# Side-chain swaps in a minibinder against a bacterial TUDOR domain protein

The target was a bacterial hypervirulence associated protein TUDOR domain-containing protein.

Target sequence: MNIGDIVKYKNEYGETVNGTITEISSDMDSYDKMKLANGVPHYYSKKLSNFVPVKKKNINSIFLTVENSVGKNEYIFMKNVF

Starting binder sequence: SNSDGDDEGTEIGRQARPLVMTLWKLDLEELSENKLRWFLRSAERIRREVKNRDIKRFLARKIIELRRLIAEKKRRRRQ

The two are predicted to dock like this:
């Protein structure tokens, strides 16, 4: 599961539809840069002007940005795709 | 190179960052077998294509973990 993959999900009307993953996020972090230090990924925080370790999360806090068939973005929890 | 910039500006580098961060964030034991297999396919592809040695090593370790968890879930379903 990664950006560019097609996922199935239920839209706001309860219909099962397809969308293309354009982003994977758990928080509002922007991941333009990444480095690994001692096997731990770090993202660059513009707010802190420094690399910050990526925190552990559960699947309930991971969401996908998906582009639907009409080219609009929808935000879907990872646990709710099939 | 010695920097993480070997994949800088490439499509594979743009795909590798969200995958590495997601595989780190998650407790993989919480995932369904289908999601484990889905992450395994992505990890195997990106590991083959990235040049960055630290990312390759990270994904190699995650691939081993993903395969183990998939095998465990298959055994539980057949008991």
């Amino acid at each position: 599961m990664n950006i560019g993959d097609i996922v199935k999900y239920k839209n706001e009307y309860g219909e099962t539809v397809n969308g293309t993953i354009t982003e994977i996020s758990s928080d509002m972090d922007s991941y333009d840069k990444m480095k690994l230090a001692n096997g731990v990924p770090h993202y660059y925080s513009k707010k802190l002007s420094n690399f910050v370790p990526v925190k552990k999360k559960n699947i309930n806090s991971i969401f996908l940005t998906v582009e639907n068939s009409v080219g609009k973005n929808e935000y879907i929890f990872m646990k709710n795709v099939f | 190179s010695n920097s993480d910039g070997d994949d800088e500006g490439t499509e594979i580098g743009r795909q590798a960052r969200p995958l590495v961060m997601t595989l780190w964030k998650l407790d993989l034991e919480e995932l369904s077998e289908n999601k484990l297999r889905w992450f395994l396919r992505s990890a195997e592809r990106i590991r083959r294509e990235v040049k960055n040695r630290d990312i390759k090593r990270f994904l190699a370790r995650k691939i081993i973990e993903l395969r183990r968890l998939i095998a465990e879930k298959k055994r539980r379903r057949r008991q």

All structures and effects described here came from computer prediction and may not reflect real binding.

## p.Asp27Glu + p.Ser42Gln

This variant, scored against the target, showed a large loss in predicted affinity. The binder's Ser42, in helix 2, had hydrogen-bonded to the backbone of target Met1, while its loop residue Asp27 only grazed target Lys57. Glutamine may have been too long for that hydrogen bond, but the variant could not be placed reliably, and the starting design remained the parent sequence.

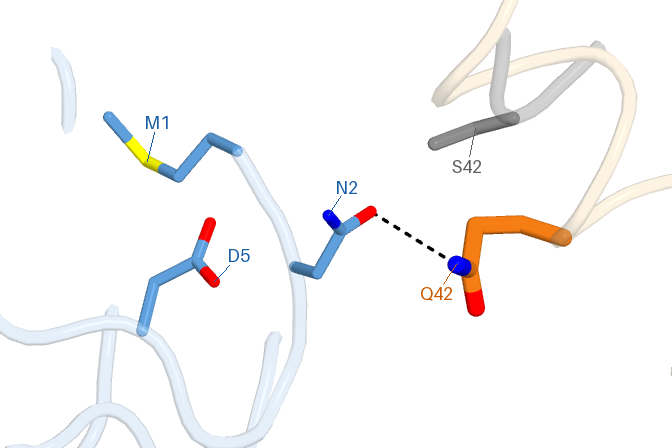
The p.Ser42Gln swap near target Met1, Asn2 and Asp5, with the old side chain gray, the new one orange and target residues blue. Each close-up shows one of several predicted models, with close polar atoms joined by dashes; the description keeps to bonds found in a majority of the models.

## p.Thr22Arg + p.Asp54Glu + p.Ile55Thr

With these swaps engineered in, the target was predicted to find the binder a much looser partner. Binder Thr22 had been marginal, whereas Asp54 and Ile55 in helix 3 had rested against target Leu36 and Met34, respectively. Threonine offers a methionine less nonpolar surface than isoleucine does, though no dependable complex emerged to test that explanation.

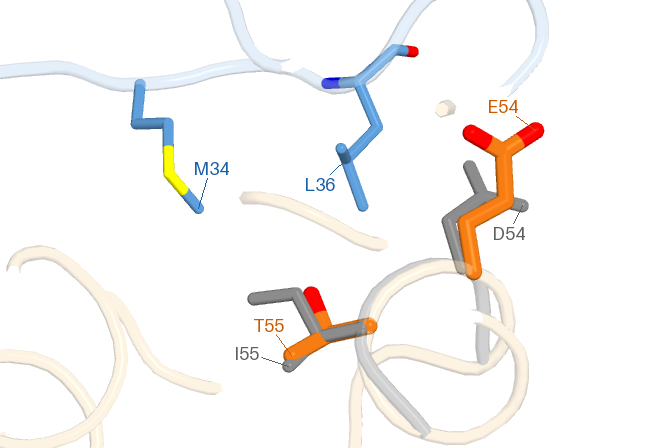
The p.Asp54Glu + p.Ile55Thr swaps, overlaid on the parent pose, near target Met34 and Leu36.

## p.Arg17Lys + p.Leu19Arg + p.Ile55Arg

Computed against the parent sequence, this combination was strongly negative for binding, and its placement was uncertain. The binder's Arg17, in helix 1, had hydrogen-bonded to the backbone of target Tyr31 and lain along Asp32 to Met34. Lysine keeps the charge but lacks arginine's flat, multi-donor head. The other swaps put charges at the peripheral Leu19 and at Ile55, beside the target's nonpolar Met34.

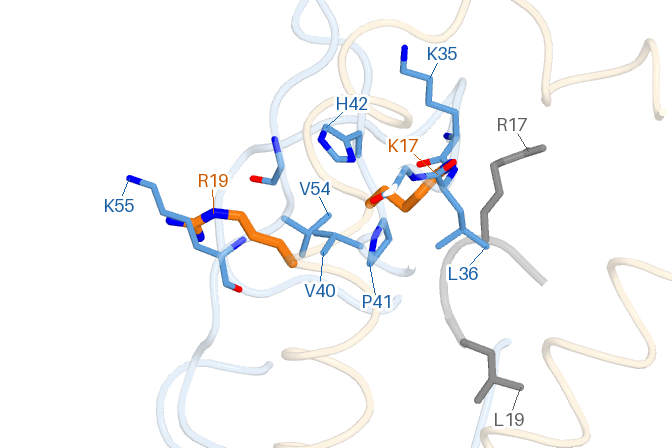
The p.Arg17Lys + p.Leu19Arg swaps, overlaid on the parent pose, with target Leu36, Val40, Pro41 and Val54.

## p.Asp4Gln + p.Arg17Ala + p.Asp54Lys

Compared with the parent sequence, this variant was predicted to reduce affinity sharply. Alanine could not supply the side-chain hydrogen bonding of binder Arg17, and position 54 reversed its charge beside target Leu36; binder Asp4 had scarcely reached the target. With no credible binding mode, the effects could not be separated.

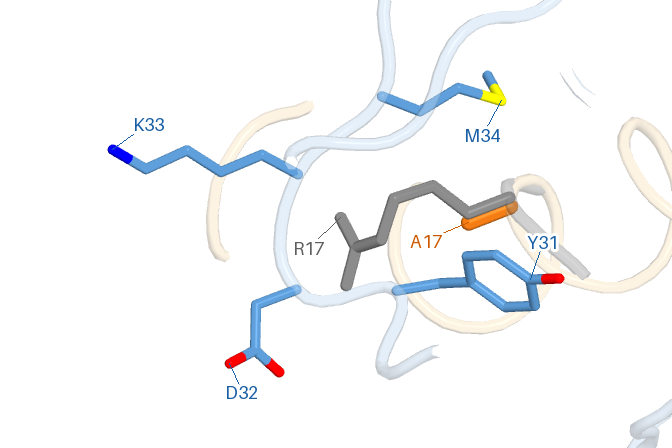
The p.Arg17Ala swap, overlaid on the parent pose, beside target Tyr31 to Met34.

## p.Trp38Ile + p.Phe39Leu

Modelling suggested that these swaps rendered the binder far less potent at binding, and left its position unresolved. Both of these helix 2 aromatics had contacted target Met1. Binder Trp38 also reached target Val7 and Phe82 and hydrogen-bonded to Asp5, while binder Phe39 met target Met78. Smaller aliphatic side chains probably covered this patch poorly.

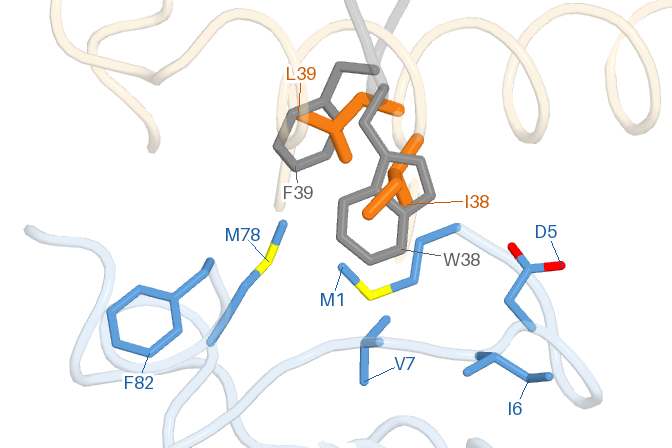
The p.Trp38Ile + p.Phe39Leu swaps among target Met1, Asp5, Val7, Met78 and Phe82.

## p.Lys25Ala + p.Lys35Gln + p.Ile55Thr

Scoring this variant gave a steep fall in predicted affinity and no trustworthy complex. Binder Lys25, at the end of helix 1, had hydrogen-bonded to target Ser26 and Tyr31, which an alanine side chain cannot do. Binder Lys35, in helix 2, had lain against target Met1, Ile59 and Met78. Shortening both, with threonine again at 55, plausibly weakened several sites at once.

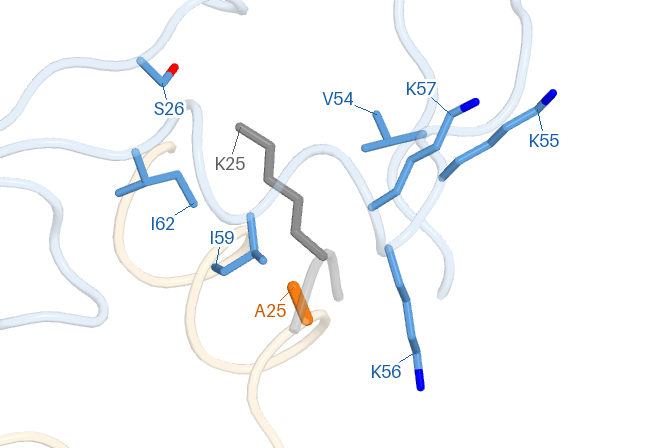
The p.Lys25Ala swap near target Ser26, Val54, Lys57 and Ile62.

## p.Lys25Arg + p.Lys35Leu

Given this pair, the target was expected to find the binder a tighter partner. Binder Arg25 traded the lysine's side-chain hydrogen bonds for bonds to target Ser25 and the Lys55 backbone, and formed a salt bridge with Asp27. It kept the main-chain pairing with target Lys57, despite their like charges.

Binder Leu35 gave up target Ile59 and a hydrogen bond to the Val81 backbone, but retained Met1 and Met78, natural neighbours for an uncharged side chain. Binder Lys62 also no longer sat close to the like-charged target Lys56. Either swap could have driven the gain, and both were carried forward as the new parent sequence.

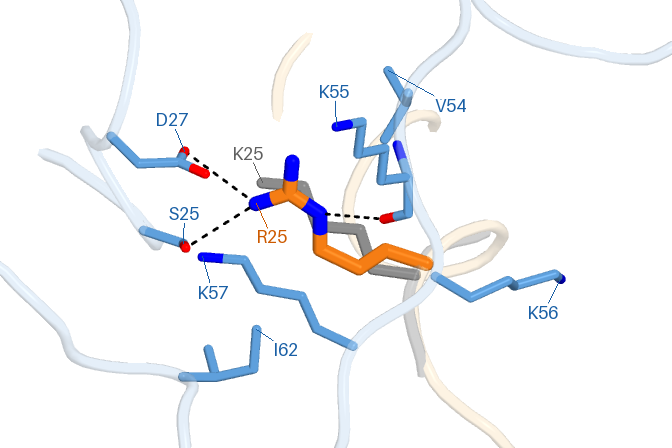
The p.Lys25Arg swap with target Ser25, Asp27, Lys55 and Lys57.

## p.Arg25His + p.Leu31Phe + p.Ile46Pro

The computed outcome relative to the new parent sequence was heavily negative for binding. Binder His25 lacked the salt bridge to target Asp27 and paired instead with the backbone of Asn58 and Ile59. In the following loop, binder Phe31 met target Asn60 where leucine had met Ile59. Pro46 made no lasting contact and may have distorted helix 2 as the binder shifted on the target.

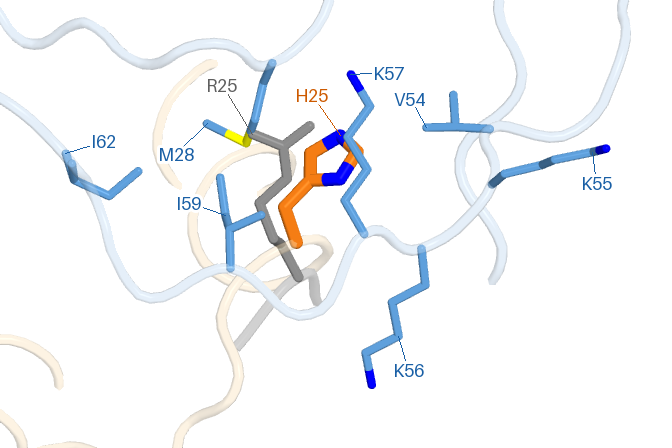
The p.Arg25His swap near target Met28, Lys57 and Ile59.

## p.Trp24Glu + p.Phe39Met

These swaps were predicted to cut affinity severely, leaving no well-defined complex. The binder's Trp24, in helix 1, had lain against target Val40, Pro41, Val54 and Lys56. A carboxylate is a poor substitute on so nonpolar a surface, and binder position 39 simultaneously lost its ring beside the target's methionines.

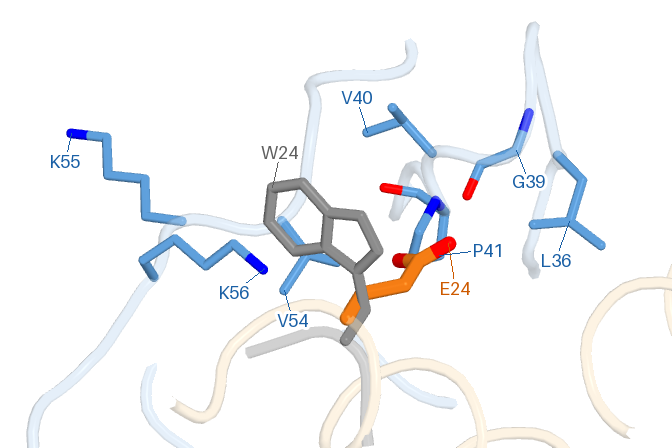
The p.Trp24Glu swap, overlaid on the parent pose, near target Val40, Pro41, Val54 and Lys56.

## p.Pro18Lys + p.Ser42Lys + p.Phe58Tyr

In the prediction, this set made the binder less potent at binding than the parent sequence. In helix 1, binder Lys18 exchanged proline's contacts with target Ile3 and Tyr31 for a salt bridge to Glu23. Binder Lys42 lost the hydrogen bond to target Met1, while Tyr58 in helix 3 still met target Leu36. The binder moved, and the new ion pair apparently did not repay what was lost.

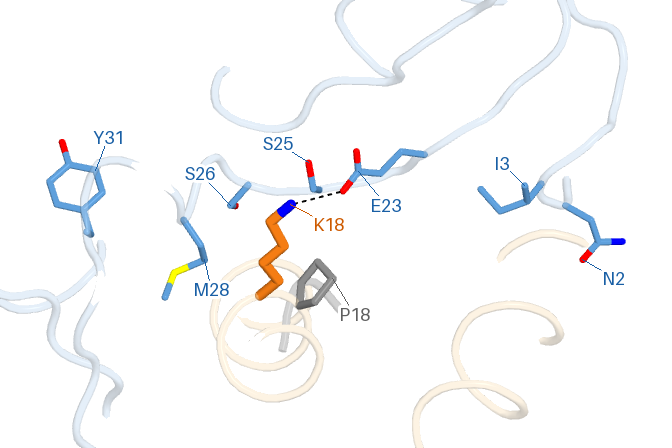
The p.Pro18Lys swap near target Ile3, Glu23, Ser25 and Tyr31.

## p.Asn2Asp + p.Arg25Ala + p.Trp38Ile

Scored against the target, this variant showed a loss in predicted affinity. Binder Ala25 preserved the main-chain pairing with target Lys57 but not the salt bridge to Asp27. Binder Ile38 still touched target Met1 and Val7, without tryptophan's hydrogen bonds to Met1 and Asp5; binder position 2 hardly engaged either way. Since a complex persisted, neither Ala25 nor Ile38 had necessarily caused the earlier loss of a defined pose.

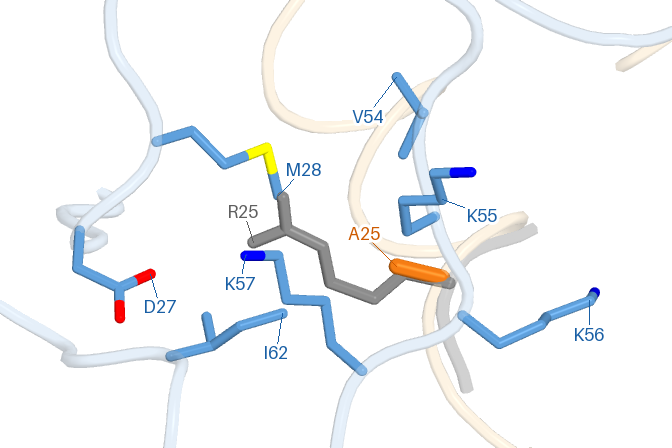
The p.Arg25Ala swap near target Asp27, Val54, Lys57 and Ile62.

## p.Glu30Arg + p.Trp38Tyr + p.Ile46Val

Engineering in these swaps was predicted to give the target a far looser partner. The binder repositioned, and its Tyr38 lay against target Ile3 and Ile24, away from Met1, Asp5 and Val7. Binder positions 30 and 46 were marginal before and after. An aromatic ring alone therefore seemed insufficient at 38, although that swap was not isolated.

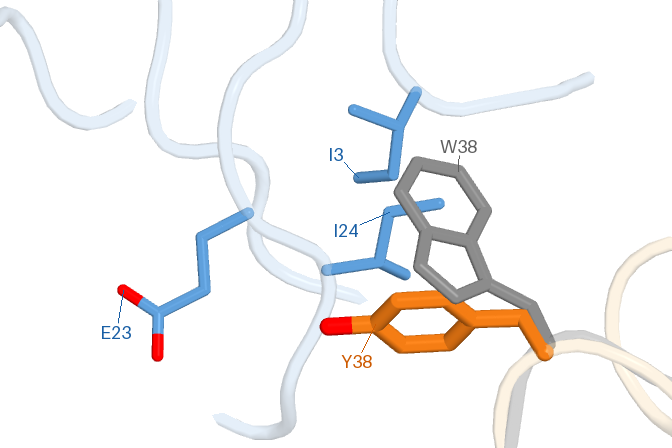
The p.Trp38Tyr swap, with the old binder overlaid on the new pose, near target Ile3, Glu23 and Ile24.

## p.Ser3Tyr + p.Pro18Ala + p.Met21Phe

Computed against the parent sequence, this trio came out positive for binding. Binder Phe21, in helix 1, kept methionine's contacts with target Tyr31, Met34, Tyr43 and Val54 and added Met28, Pro41 and His42, suggesting that the ring filled this largely hydrophobic site better. Binder Ala18 retained target Ile3 and Tyr31, and alanine generally suits a helix better than proline.

Near the binder's N-terminus, Tyr3 reached target Phe51, where serine had contributed little. Binder Arg14 gained a hydrogen bond to the target Thr22 backbone, while Arg25 lost its bond to target Ser25. The three swaps shared the credit and passed into the parent sequence.

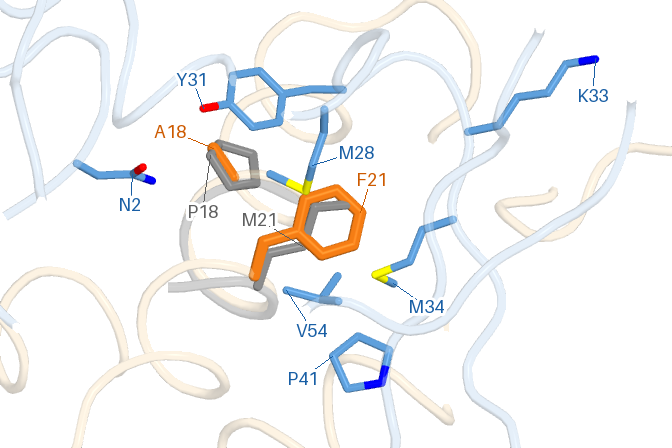
The p.Met21Phe + p.Pro18Ala swaps with target Met28, Tyr31, Met34, Pro41 and Val54.

## p.Arg14Ile + p.Phe21Tyr + p.Leu26Phe

Against the updated parent sequence, this variant was predicted to reduce affinity greatly. Binder Ile14 lost arginine's hold on target Ile3 and the Thr22 backbone. Binder Tyr21 hydrogen-bonded to the target Lys33 backbone but lost His42 and Tyr43, perhaps because accommodating the hydroxyl displaced the ring. Binder Phe26 extended a loop contact from target Ile59 to Ile62 and Met78, which evidently did not compensate.

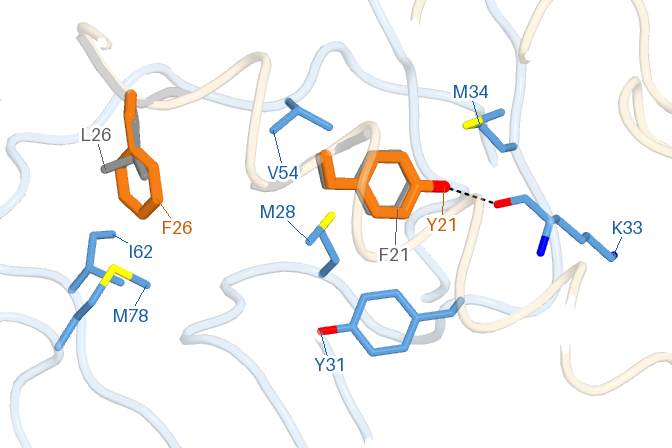
The p.Phe21Tyr + p.Leu26Phe swaps near target Tyr31, Lys33, Met34, Ile62 and Met78.

## p.Phe39Ile + p.Asp54Gly + p.Phe58Met

These changes appeared, by computation, to leave the binder much less potent at binding, with no convincing placement. They removed the binder's aromatic rings facing target Met1 and Met78 (position 39) and Leu36 (position 58). Binder Asp54 now only brushed the target, but glycine there may have loosened helix 3.

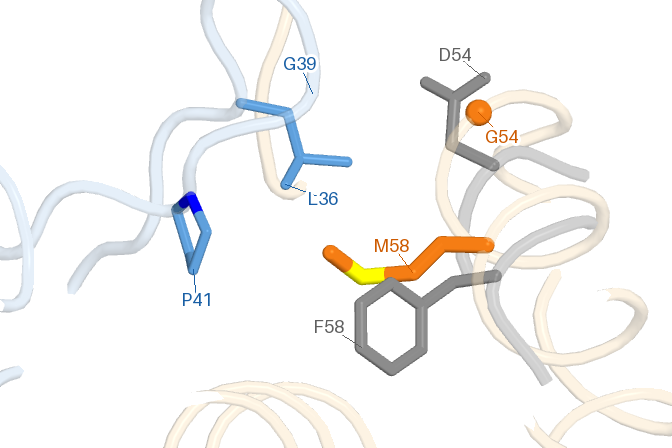
The p.Phe58Met + p.Asp54Gly swaps near target Leu36, Gly39 and Pro41.

## p.Leu35Tyr + p.Trp38Leu + p.Ser42Phe

This variant scored as a major loss in predicted affinity. All three helix 2 positions lost target Met1 as the binder shifted. Binder Tyr35 settled against target Met78 and Val81, Leu38 against Ile21 and Leu64, and Phe42 against Ile3, Glu23 and Ile24. Redistributing bulk along the helix probably spoiled its fit around the target's N-terminus.

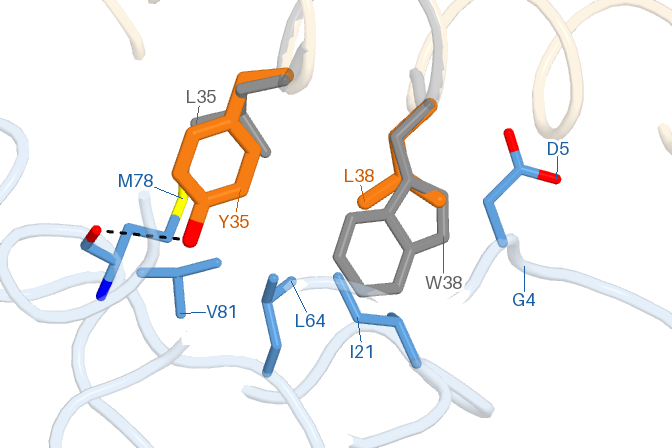
The p.Trp38Leu + p.Leu35Tyr swaps, with the old binder overlaid on the new pose, near target Ile21, Leu64, Met78 and Val81.

## p.Arg25Pro + p.Phe39Leu + p.Phe58Tyr

Carrying these swaps, the binder was predicted to be a considerably looser partner, and its pose was indeterminate. Proline at binder position 25 could not form the salt bridge to target Asp27 and might have disturbed the backbone pairing with Lys57. Binder Tyr58 had been accommodated before, whereas losing Phe39 had consistently accompanied an undefined complex.

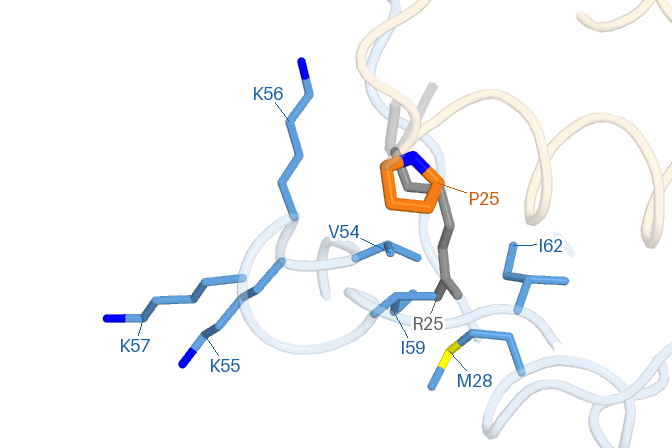
The p.Arg25Pro swap near target Val54, Lys56, Lys57 and Ile62.

## p.Tyr3Leu + p.Asp4Glu

The computed outcome versus the parent sequence was essentially flat for binding. Binder Leu3 touched target Met34 in place of Phe51, and binder position 4 stayed on the fringe. Tyr3 thus seemed replaceable, pointing to positions 18 and 21 as the likelier sources of the earlier gain. The parent sequence was kept.

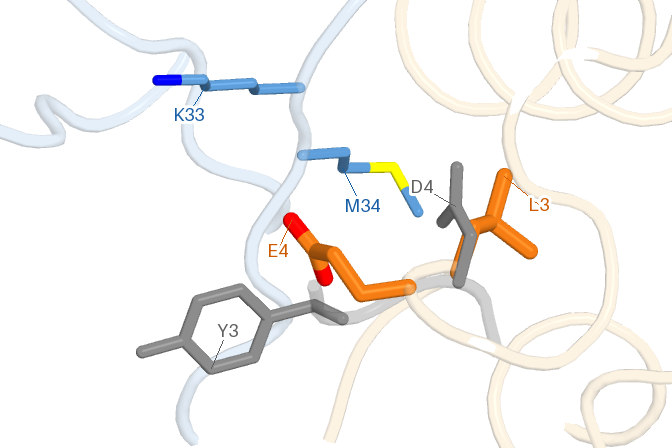
The p.Tyr3Leu + p.Asp4Glu swaps, with the old binder overlaid on the new pose, near target Lys33 and Met34.

## p.Ala18Lys + p.Arg25Gln + p.Phe58Tyr

Compared with the parent sequence, this combination was predicted to reduce affinity. Binder Lys18 again formed a salt bridge to target Glu23 and gave up Ile3. Binder Gln25 kept the backbone pairing with target Lys57 but lost the ion pair with Asp27, while binder Tyr58 stayed on target Leu36. Binder Arg14 also turned to target Glu23, abandoning Ile3 and Thr22, so the added charge pairs seemed a poor trade.

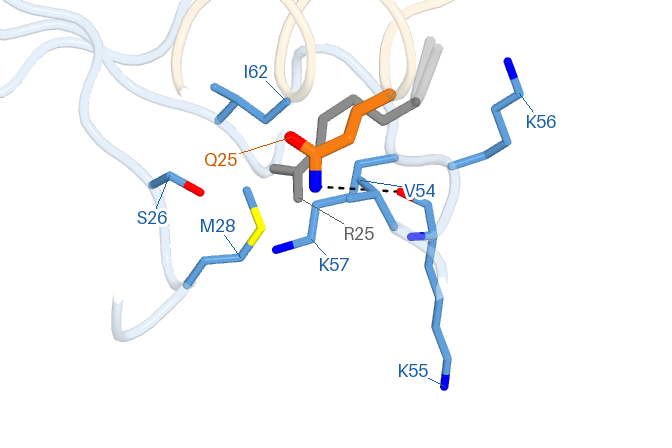
The p.Arg25Gln swap near target Val54, Lys55, Lys57 and Ile62.

## The resulting design and the target's preferences

The best design carried p.Ser3Tyr + p.Pro18Ala + p.Met21Phe + p.Lys25Arg + p.Lys35Leu. Its interface was modelled with confidence, and its predicted binding was far better than that of the starting design.

Final binder sequence: SNYDGDDEGTEIGRQARALVFTLWRLDLEELSENLLRWFLRSAERIRREVKNRDIKRFLARKIIELRRLIAEKKRRRRQ

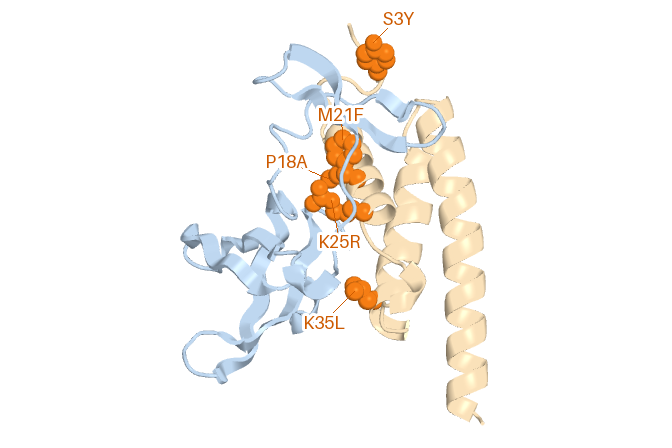
The whole final complex, with the target pale blue, the binder pale orange and side chains that differ from the start as orange spheres.

Because swaps always came in groups, preferences at single positions remained inferences. Along binder helix 1, the predictions favored phenylalanine at 21 and tryptophan at 24, covering the target surface around Tyr31, Met34, Pro41 and Val54. They also favored a compact nonpolar residue at 18, beside target Ile3, and arginines at 14, 17 and 25, reaching the target's Thr22 backbone, Tyr31 backbone and Asp27, respectively.

In binder helix 2, they favored Leu35, Trp38, Phe39 and a small hydrogen-bonding Ser42, all gathered around target Met1. In helix 3, nonpolar Ile55 and aromatic Phe58 suited target Met34 and Leu36, while binder positions 3 and 4 looked tolerant.

The predictions disfavored shrinking the binder's aromatic anchors, enlarging position 42, making 55 polar, replacing Asp54, and trading contact with target Ile3 for a salt bridge to Glu23. Overall, they favored well-filled hydrophobic patches, bordered by arginines and backbone hydrogen bonds.